# Fitting a helical minibinder to PncC

The starting design is a 75-residue minibinder that lays its first helix across helices and loops of the target, nicotinamide-nucleotide amidohydrolase PncC from Pseudomonadota.

Target sequence: MDTLSPMPALSPTSPAALADLGTPDLVVALAALLQKKGWMLSTAESCTGGLIGAACTELAGSSVWFERGFITYSNAAKTELLGVDAAVIAAHGAVSEPVARAMATGAIAHSPPSRVALAVTGVAGPTGGTAEKPVGTVWFGWSVDGDVRTERRRFDGDRATVRAATVRHALQTLVELLGR

Starting design: MLPGMTEEQRKQRLKDVLTEIYGDEADTIIEQFGEAAEAYAADPSPELEARARELVEQYVALIQLFARSIQRVNQ

Co-folded model of the target and the binder:
């Protein structure tokens, strides 16, 4: 929590304001922000297998703001569906900053109505980790009106816990970015 | 389960977030309505009257969306 100042009020979409909200709450806030802006969202999911799209579409009426989801679980799917350069995957691995960035920009390019995209690629476990990318490592990409941001996180816990934390963090960060 | 927050506090936090989101949009519509009303007062026309009516309808739709969102939080 950043130091609070008596002059500026905390933004309702700051990390502190959102920290205690669960995934369904974050989707309600996300829907409100996207509808306010008149923007559509597309998702690019690897390690989450479609869980982000499922969370978004659980909210009734989501078709007015949720455009499509790409489930690019294999490296070939990342290239074929999102245009992620196979050489980039070969050089950096699927769980990497350049791949997360390319997945986010690719989702925009392959979903013309979308002004916003989010992408996740990671090692959910229980196997598949390395010393450099241990189990729980997830790279995120967000494209918001052409501005692309990426982030690396490491989540503790089993496969289900890592996947759920990934879904939550992808959505929370998007709410923060949209609320600026 | 996030420590340090009750379910009622969590619901109130989400309501506060929604209130700000929809409140900003409501303020925009109100400003546009004031501009349309001033323009109409200066030069009455069917086009300016229709614009003002459209803005009222947008405001009503926004209230309905907000009310449904709040109702979801309370469930």
């Amino acid at each position: 929590m950043d130091t609070l100042s008596p002059m500026p009020a905390l933004s309702p979409t700051s990390p502190a304001a959102l920290a205690d909200l669960g995934t369904p709450d974050l989707v309600v806030a996300l829907a409100a922000l996207l509808q306010k802006k008149g923007w559509m969202l597309s998702t690019a999911e690897s390690c989450t297998g479609g869980l982000i799209g499922a969370a978004c579409t659980e909210l009734a009426g989501s078709s007015v703001w949720f455009e499509r989801g790409f489930i690019t679980y294999s490296n070939a799917a990342k290239t074929e569906l999102l245009g992620v350069d196979a050489a980039v995957i070969a050089a950096h691995g699927a769980v990497s900053e350049p791949v997360a960035r390319a997945m986010a920009t690719g989702a925009i390019a392959h979903s013309p109505p979308s002004r916003v995209a989010l992408a996740v690629t990671g090692v959910a476990g229980p196997t598949g980790g390395t010393a450099e990318k241990p189990v729980g490592t997830v790279w995120f990409g967000w494209s918001v009106d052409g501005d692309v941001r990426t982030e690396r996180r490491r989540f503790d816990g089993d496969r289900a816990t890592v996947r759920a934390a990934t879904v939550r963090h992808a959505l929370q960060t998007l709410v923060e970015l949209l609320g600026r | 389960m996030l420590p340090g927050m009750t379910e009622e506090q969590r619901k109130q936090r989400l309501k506060d977030v929604l209130t700000e989101i929809y409140g900003d949009e409501a303020d925009t519509i109100i400003e546009q309505f004031g501009e349309a009303a001033e323009a109409y007062a200066a030069d009455p026309s069917p086009e300016l009257e229709a614009r003002a009516r459209e803005l009222v309808e947008q405001y009503v739709a926004l209230i309905q969306l907000f009310a449904r969102s709040i109702q979801r939080v309370n469930q």

Along binder helix 1, Leu14, Val17, Leu18, Ile21 and Tyr22 face a nonpolar stretch of the target formed by Pro12, Leu21, Val28, Ala32 and Leu33. Charged residues flank them: binder Arg10 forms a salt bridge with target Asp25, and binder Glu25 lies against target Lys36. From helix 2, Arg72 hydrogen-bonds to the backbone of target Ala60.

All structures here are computer models, and the effects on binding are predicted from them rather than measured. Each step mutates the baseline, meaning the best design so far, and is compared with it.

## Step 1: V17A

With V17A, predicted affinity decreases. Binder Val17, in helix 1, rests against target Pro12, whereas the alanine variant cannot be placed reliably on the target. Removing two methyl groups plausibly leaves this nonpolar contact underfilled.

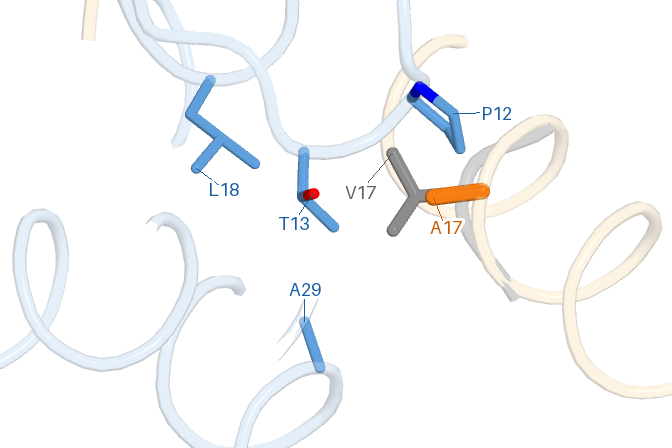
V17A overlaid on the earlier pose, with the old side chain gray, the new one orange and target Pro12, Thr13, Leu18 and Ala29 blue. The close-ups each come from a single predicted structure, whose polar contacts are dashed; some don't hold up in repeat predictions, and the text doesn't count them.

## Step 2: L18H

L18H is disfavored by the calculation. Binder Leu18, in helix 1, touches target Val28, and with histidine no dependable binding arrangement emerges. A polar ring is probably a poor partner for this hydrocarbon surface, and leucine stays.

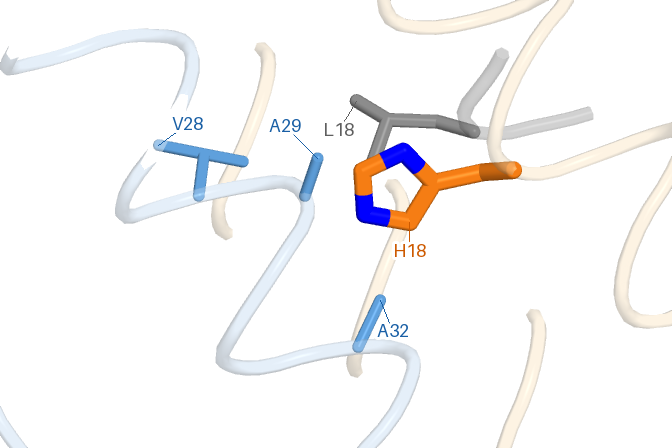
L18H beside target Val28, Ala29 and Ala32.

## Step 3: Y22F

Y22F is predicted to be advantageous and enters the baseline. Both rings at this helix 1 position contact target Ala32, and losing the hydroxyl may suit that nonpolar neighbor.

Nearby contacts rearrange too. Binder Ile21 leaves target Ala32 and gains Pro12, Thr13 and Lys36, while binder Val17 and Leu18 lose target Pro12 and Val28, respectively. Some of the benefit could come from this resettling.

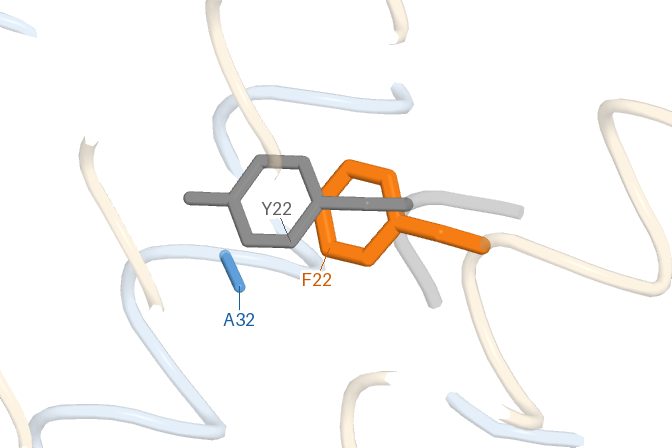
Y22F next to target Ala32.

## Step 4: L14A and L65Y

When L14A and L65Y are combined, the modelled interaction gets much weaker. In the baseline, binder Leu14 sits among target Leu21, Asp25 and Val28, and Leu65 of helix 2 meets target Gln35 and Lys36. The variant has no trustworthy placement. Alanine could leave a cavity and tyrosine could crowd its neighbors, but their effects cannot be separated.

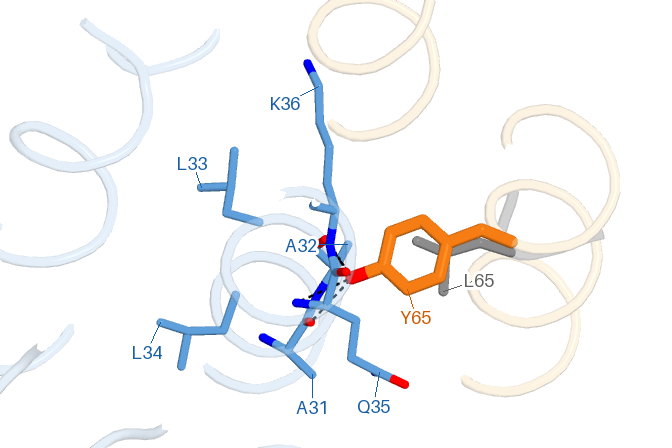
L65Y alongside target residues Ala31 through Lys36.

## Step 5: R10Y and R13E

The design carrying R10Y and R13E is expected to be a far weaker binder. Before mutation, binder Arg10 pairs with target Asp25 and binder Arg13 leans on target Leu21; afterward, the binder's position is uncertain. Removing two positive charges and adding a negative one near target Asp20 and Asp25 likely trades attraction for repulsion.

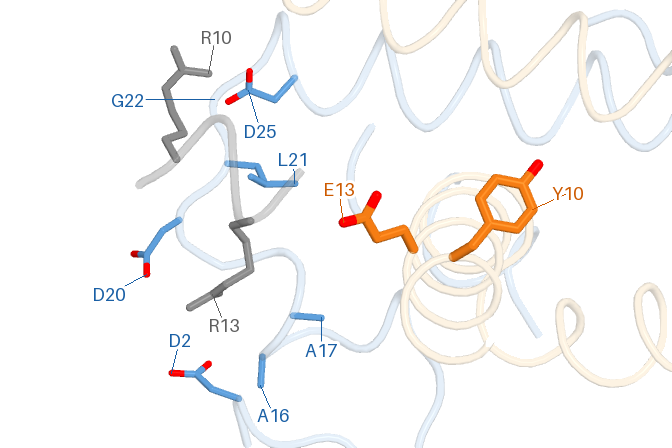
R10Y and R13E overlaid on the earlier pose, with target residues including Asp20, Leu21 and Asp25.

## Step 6: L2P

L2P is predicted to be tolerated, with essentially no change, so the baseline stands. Leu2, in the binder's opening loop, contacts target Asp20, which proline only grazes. Meanwhile binder Val17 gains target Leu18. Either the loop contact matters little or the two changes offset each other.

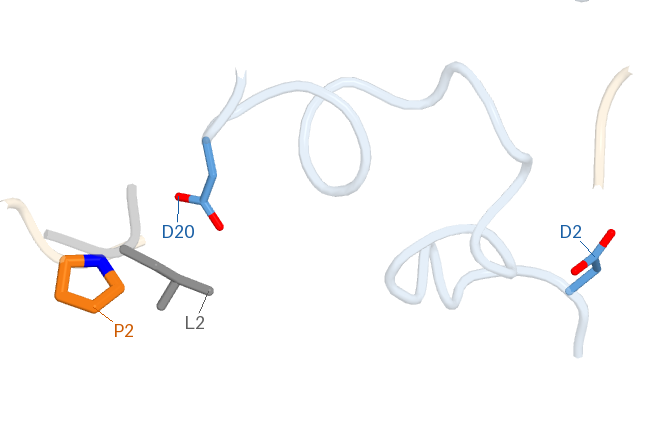
L2P with target Asp2 and Asp20.

## Step 7: E20Y and L65V

Predicted affinity decreases with E20Y and L65V. Binder Tyr20 touches target Pro12, as the glutamate does, while the shorter Val65 keeps target Gln35 but loses Lys36. Binder Leu62 also loses that lysine.

Several helix 1 contacts revert to the starting pattern, with Ile21 leaving target Pro12 and Thr13 for Ala32. This may undo the resettling of step 3, though either mutation could be responsible.

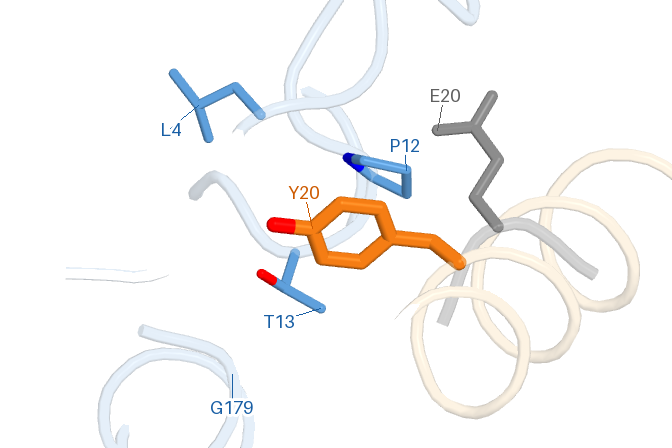
E20Y with target Leu4, Pro12, Thr13 and Gly179.

## Step 8: E20G

The calculation favors E20G, which is carried forward. Binder Glu20 lies against target Pro12, whereas glycine hardly reaches it, and binder Val17 picks up target Leu18. Glycine usually costs helix stability, but here shedding a charged side chain may let helix 1 sit more comfortably beside the target loop.

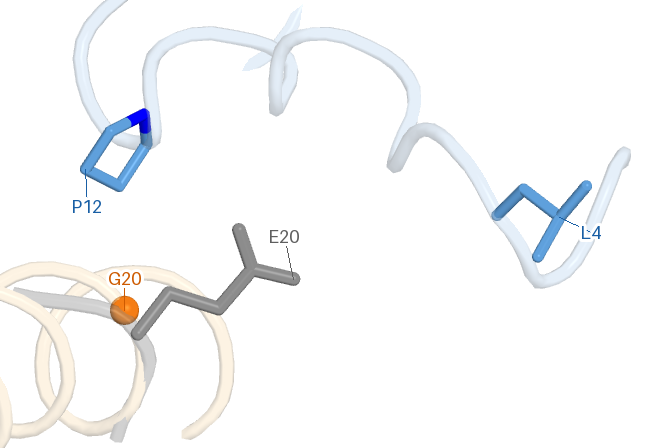
E20G near target Leu4 and Pro12.

## Step 9: L2K and L14H

Together, L2K and L14H are predicted to be damaging. Binder position 2 has no persistent target contact in either design. Binder His14 touches target Asp20 in place of leucine's three partners, Leu21, Asp25 and Val28, and the binder sits differently. Loss of a hydrophobic anchor is the likelier cause, although it is not isolated.

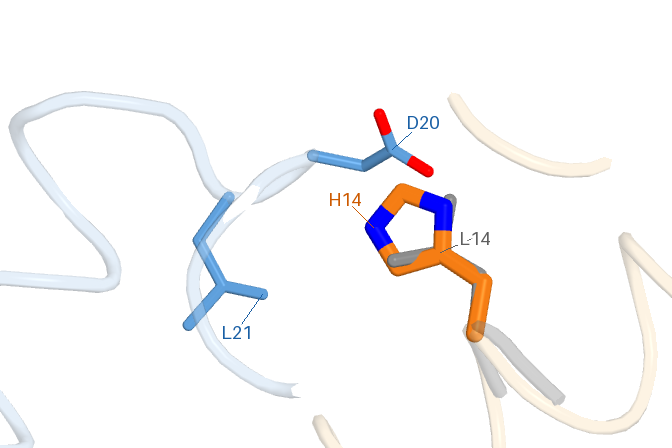
L14H near target Asp20 and Leu21, with the old binder overlaid on the new pose.

## Step 10: L65S and R72Q

The modelled interaction gets weaker with L65S and R72Q, both in helix 2. Serine gives up leucine's contacts with target Gln35 and Lys36. Glutamine keeps arginine's contact with target Leu59 and its hydrogen bond to the Ala60 backbone, but no longer reaches Val28.

Target Lys36 gains a hydrogen bond to the backbone of binder Ile21 and a contact with binder Phe22, apparently too little to compensate.

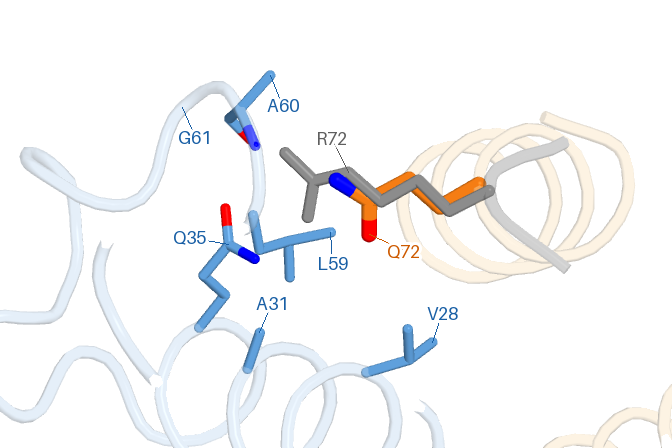
R72Q among target residues including Val28, Leu59 and Ala60.

## Step 11: D27N and S69W

With D27N and S69W, predicted affinity increases, and both join the baseline. Binder position 27 makes no lasting contact either way. In helix 2, Ser69 only brushes target Val28 and Ala32, but Trp69 spreads over target Val28, Ala31, Ala32, Gln35 and Leu59 and hydrogen-bonds to Gln35. Binder Phe22 also gains target Lys36.

A broad indole ring suits a surface of small nonpolar side chains, so tryptophan is the probable contributor, though neither mutation is tested alone.

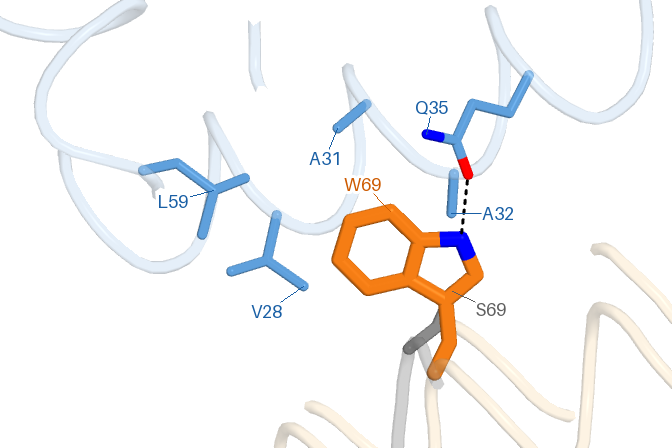
S69W with target Val28, Ala31, Ala32, Gln35 and Leu59.

## Step 12: L14V and I21F

L14V with I21F is strongly disfavored by the calculation. Binder Val14 retains target Asp25 and Val28 but falls short of Leu21. Binder Phe21 keeps target Leu33 and Lys36 while exchanging Pro12 and Thr13 for Gly179. Both replacements are hydrophobic, which suggests that shape matters at one or both sites.

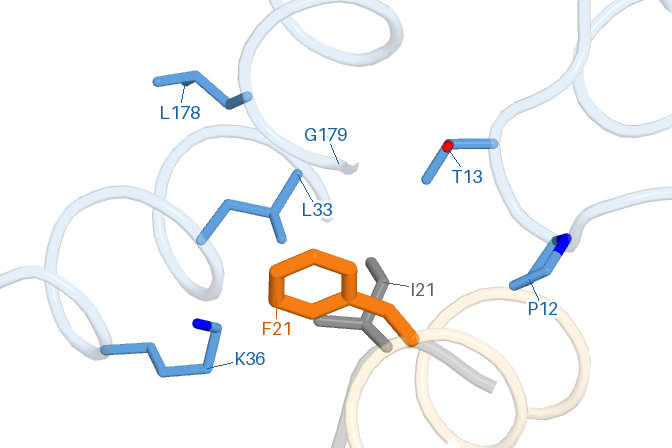
I21F among target residues including Pro12, Thr13, Leu33, Lys36 and Gly179.

## Step 13: L65S

L65S alone leaves predicted affinity about the same and is not adopted. Binder position 65 loses target Gln35 and Lys36, and binder Trp69 loses its hydrogen bond to that glutamine. These interactions therefore seem dispensable. This points toward R72Q as the cost in step 10, with the caveat that the baseline there lacks Trp69.

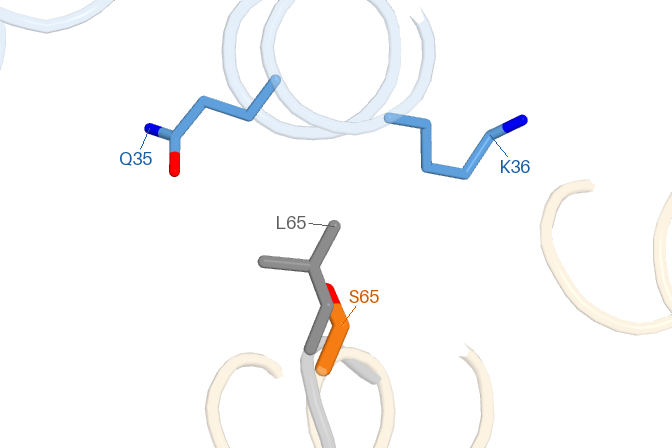
L65S beside target Gln35 and Lys36.

## Step 14: R13W and G20F

R13W plus G20F is predicted to be severely damaging. Binder Trp13 touches target Ala17 instead of Leu21, and binder Phe20 meets target Pro12. The binder shifts, and its Met5, Leu14 and Val17 lose target Asp20, Leu21 and Leu18, respectively. One or both bulky rings may displace helix 1, consistent with the preference for glycine in step 8.

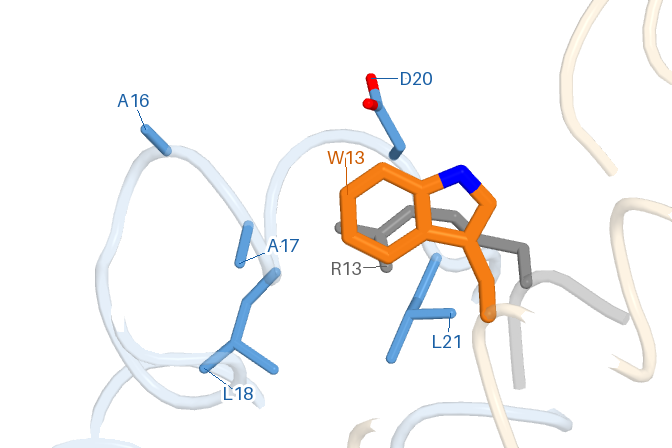
R13W with target Ala16, Ala17, Leu18, Asp20 and Leu21.

## Step 15: M1P and E25D

The variant with M1P and E25D is expected to be a stronger binder and becomes the baseline. Binder position 1 has no stable target contact before or after, and binder Asp25 keeps the glutamate's salt bridge with target Lys36. The contacts do not explain the gain or show which mutation supplies it.

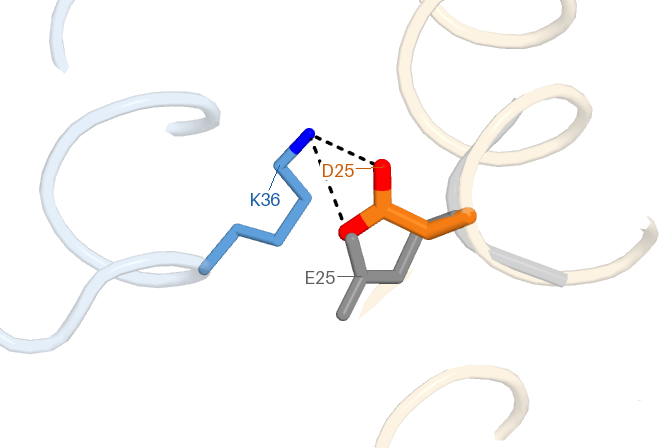
E25D next to target Lys36.

## Step 16: R13A and F22Q

Predicted affinity decreases sharply with R13A and F22Q. In this baseline, binder Arg13 forms a salt bridge with target Asp20, and binder Phe22 lies against target Ala32 and Lys36. The variant cannot be positioned with confidence. Losing the charge pair, the aromatic surface or both could account for the result.

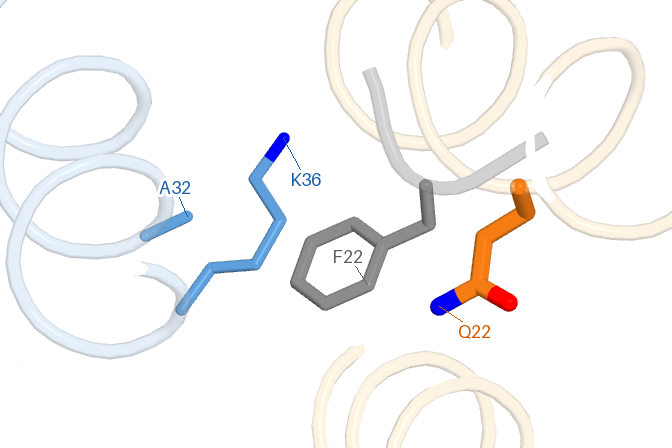
F22Q overlaid on the earlier pose, with target Ala32 and Lys36.

## What this target wants from a binder

The best design comes from step 15 and carries M1P, E20G, Y22F, E25D, D27N and S69W. Its interface is modelled with confidence, and it is expected to bind far more strongly than the start.

Final design: PLPGMTEEQRKQRLKDVLTGIFGDDANTIIEQFGEAAEAYAADPSPELEARARELVEQYVALIQLFARWIQRVNQ

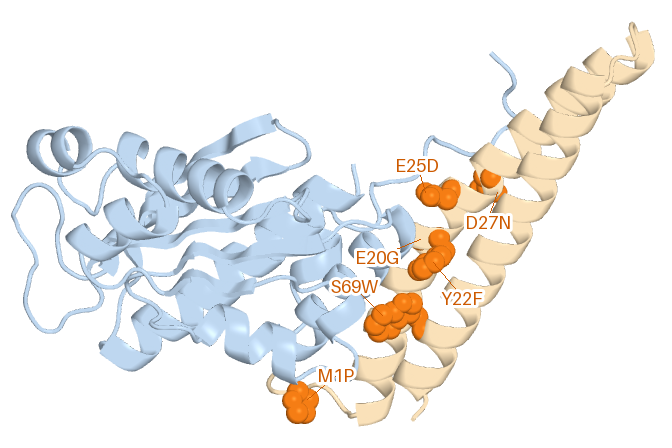
The final complex, with the target pale blue, the binder pale orange and side chains that differ from the start as orange spheres.

The predictions favor a closely fitted nonpolar face on binder helix 1: Leu14, Val17 and Ile21, with phenylalanine at 22 and leucine rather than histidine at 18. On helix 2, they favor designs with tryptophan at 69, covering the target patch around Val28, Ala32 and Leu59, and arginine at 72, reaching the backbone of target Ala60.

Complementary charges border this core, with binder Arg10 and Arg13 facing target Asp25 and Asp20, and an acidic binder residue at 25 facing target Lys36. Glycine is preferred at binder position 20, while positions 2 and 65 tolerate proline and serine, respectively.

The calculations disfavor shrinking the helix 1 core or making it polar, removing the arginines, and placing bulky rings at binder positions 13, 20 or 21. Much of this advice rests on paired mutations, so it is firmest at positions such as 17, 18, 20 and 22, where single mutations isolate an effect.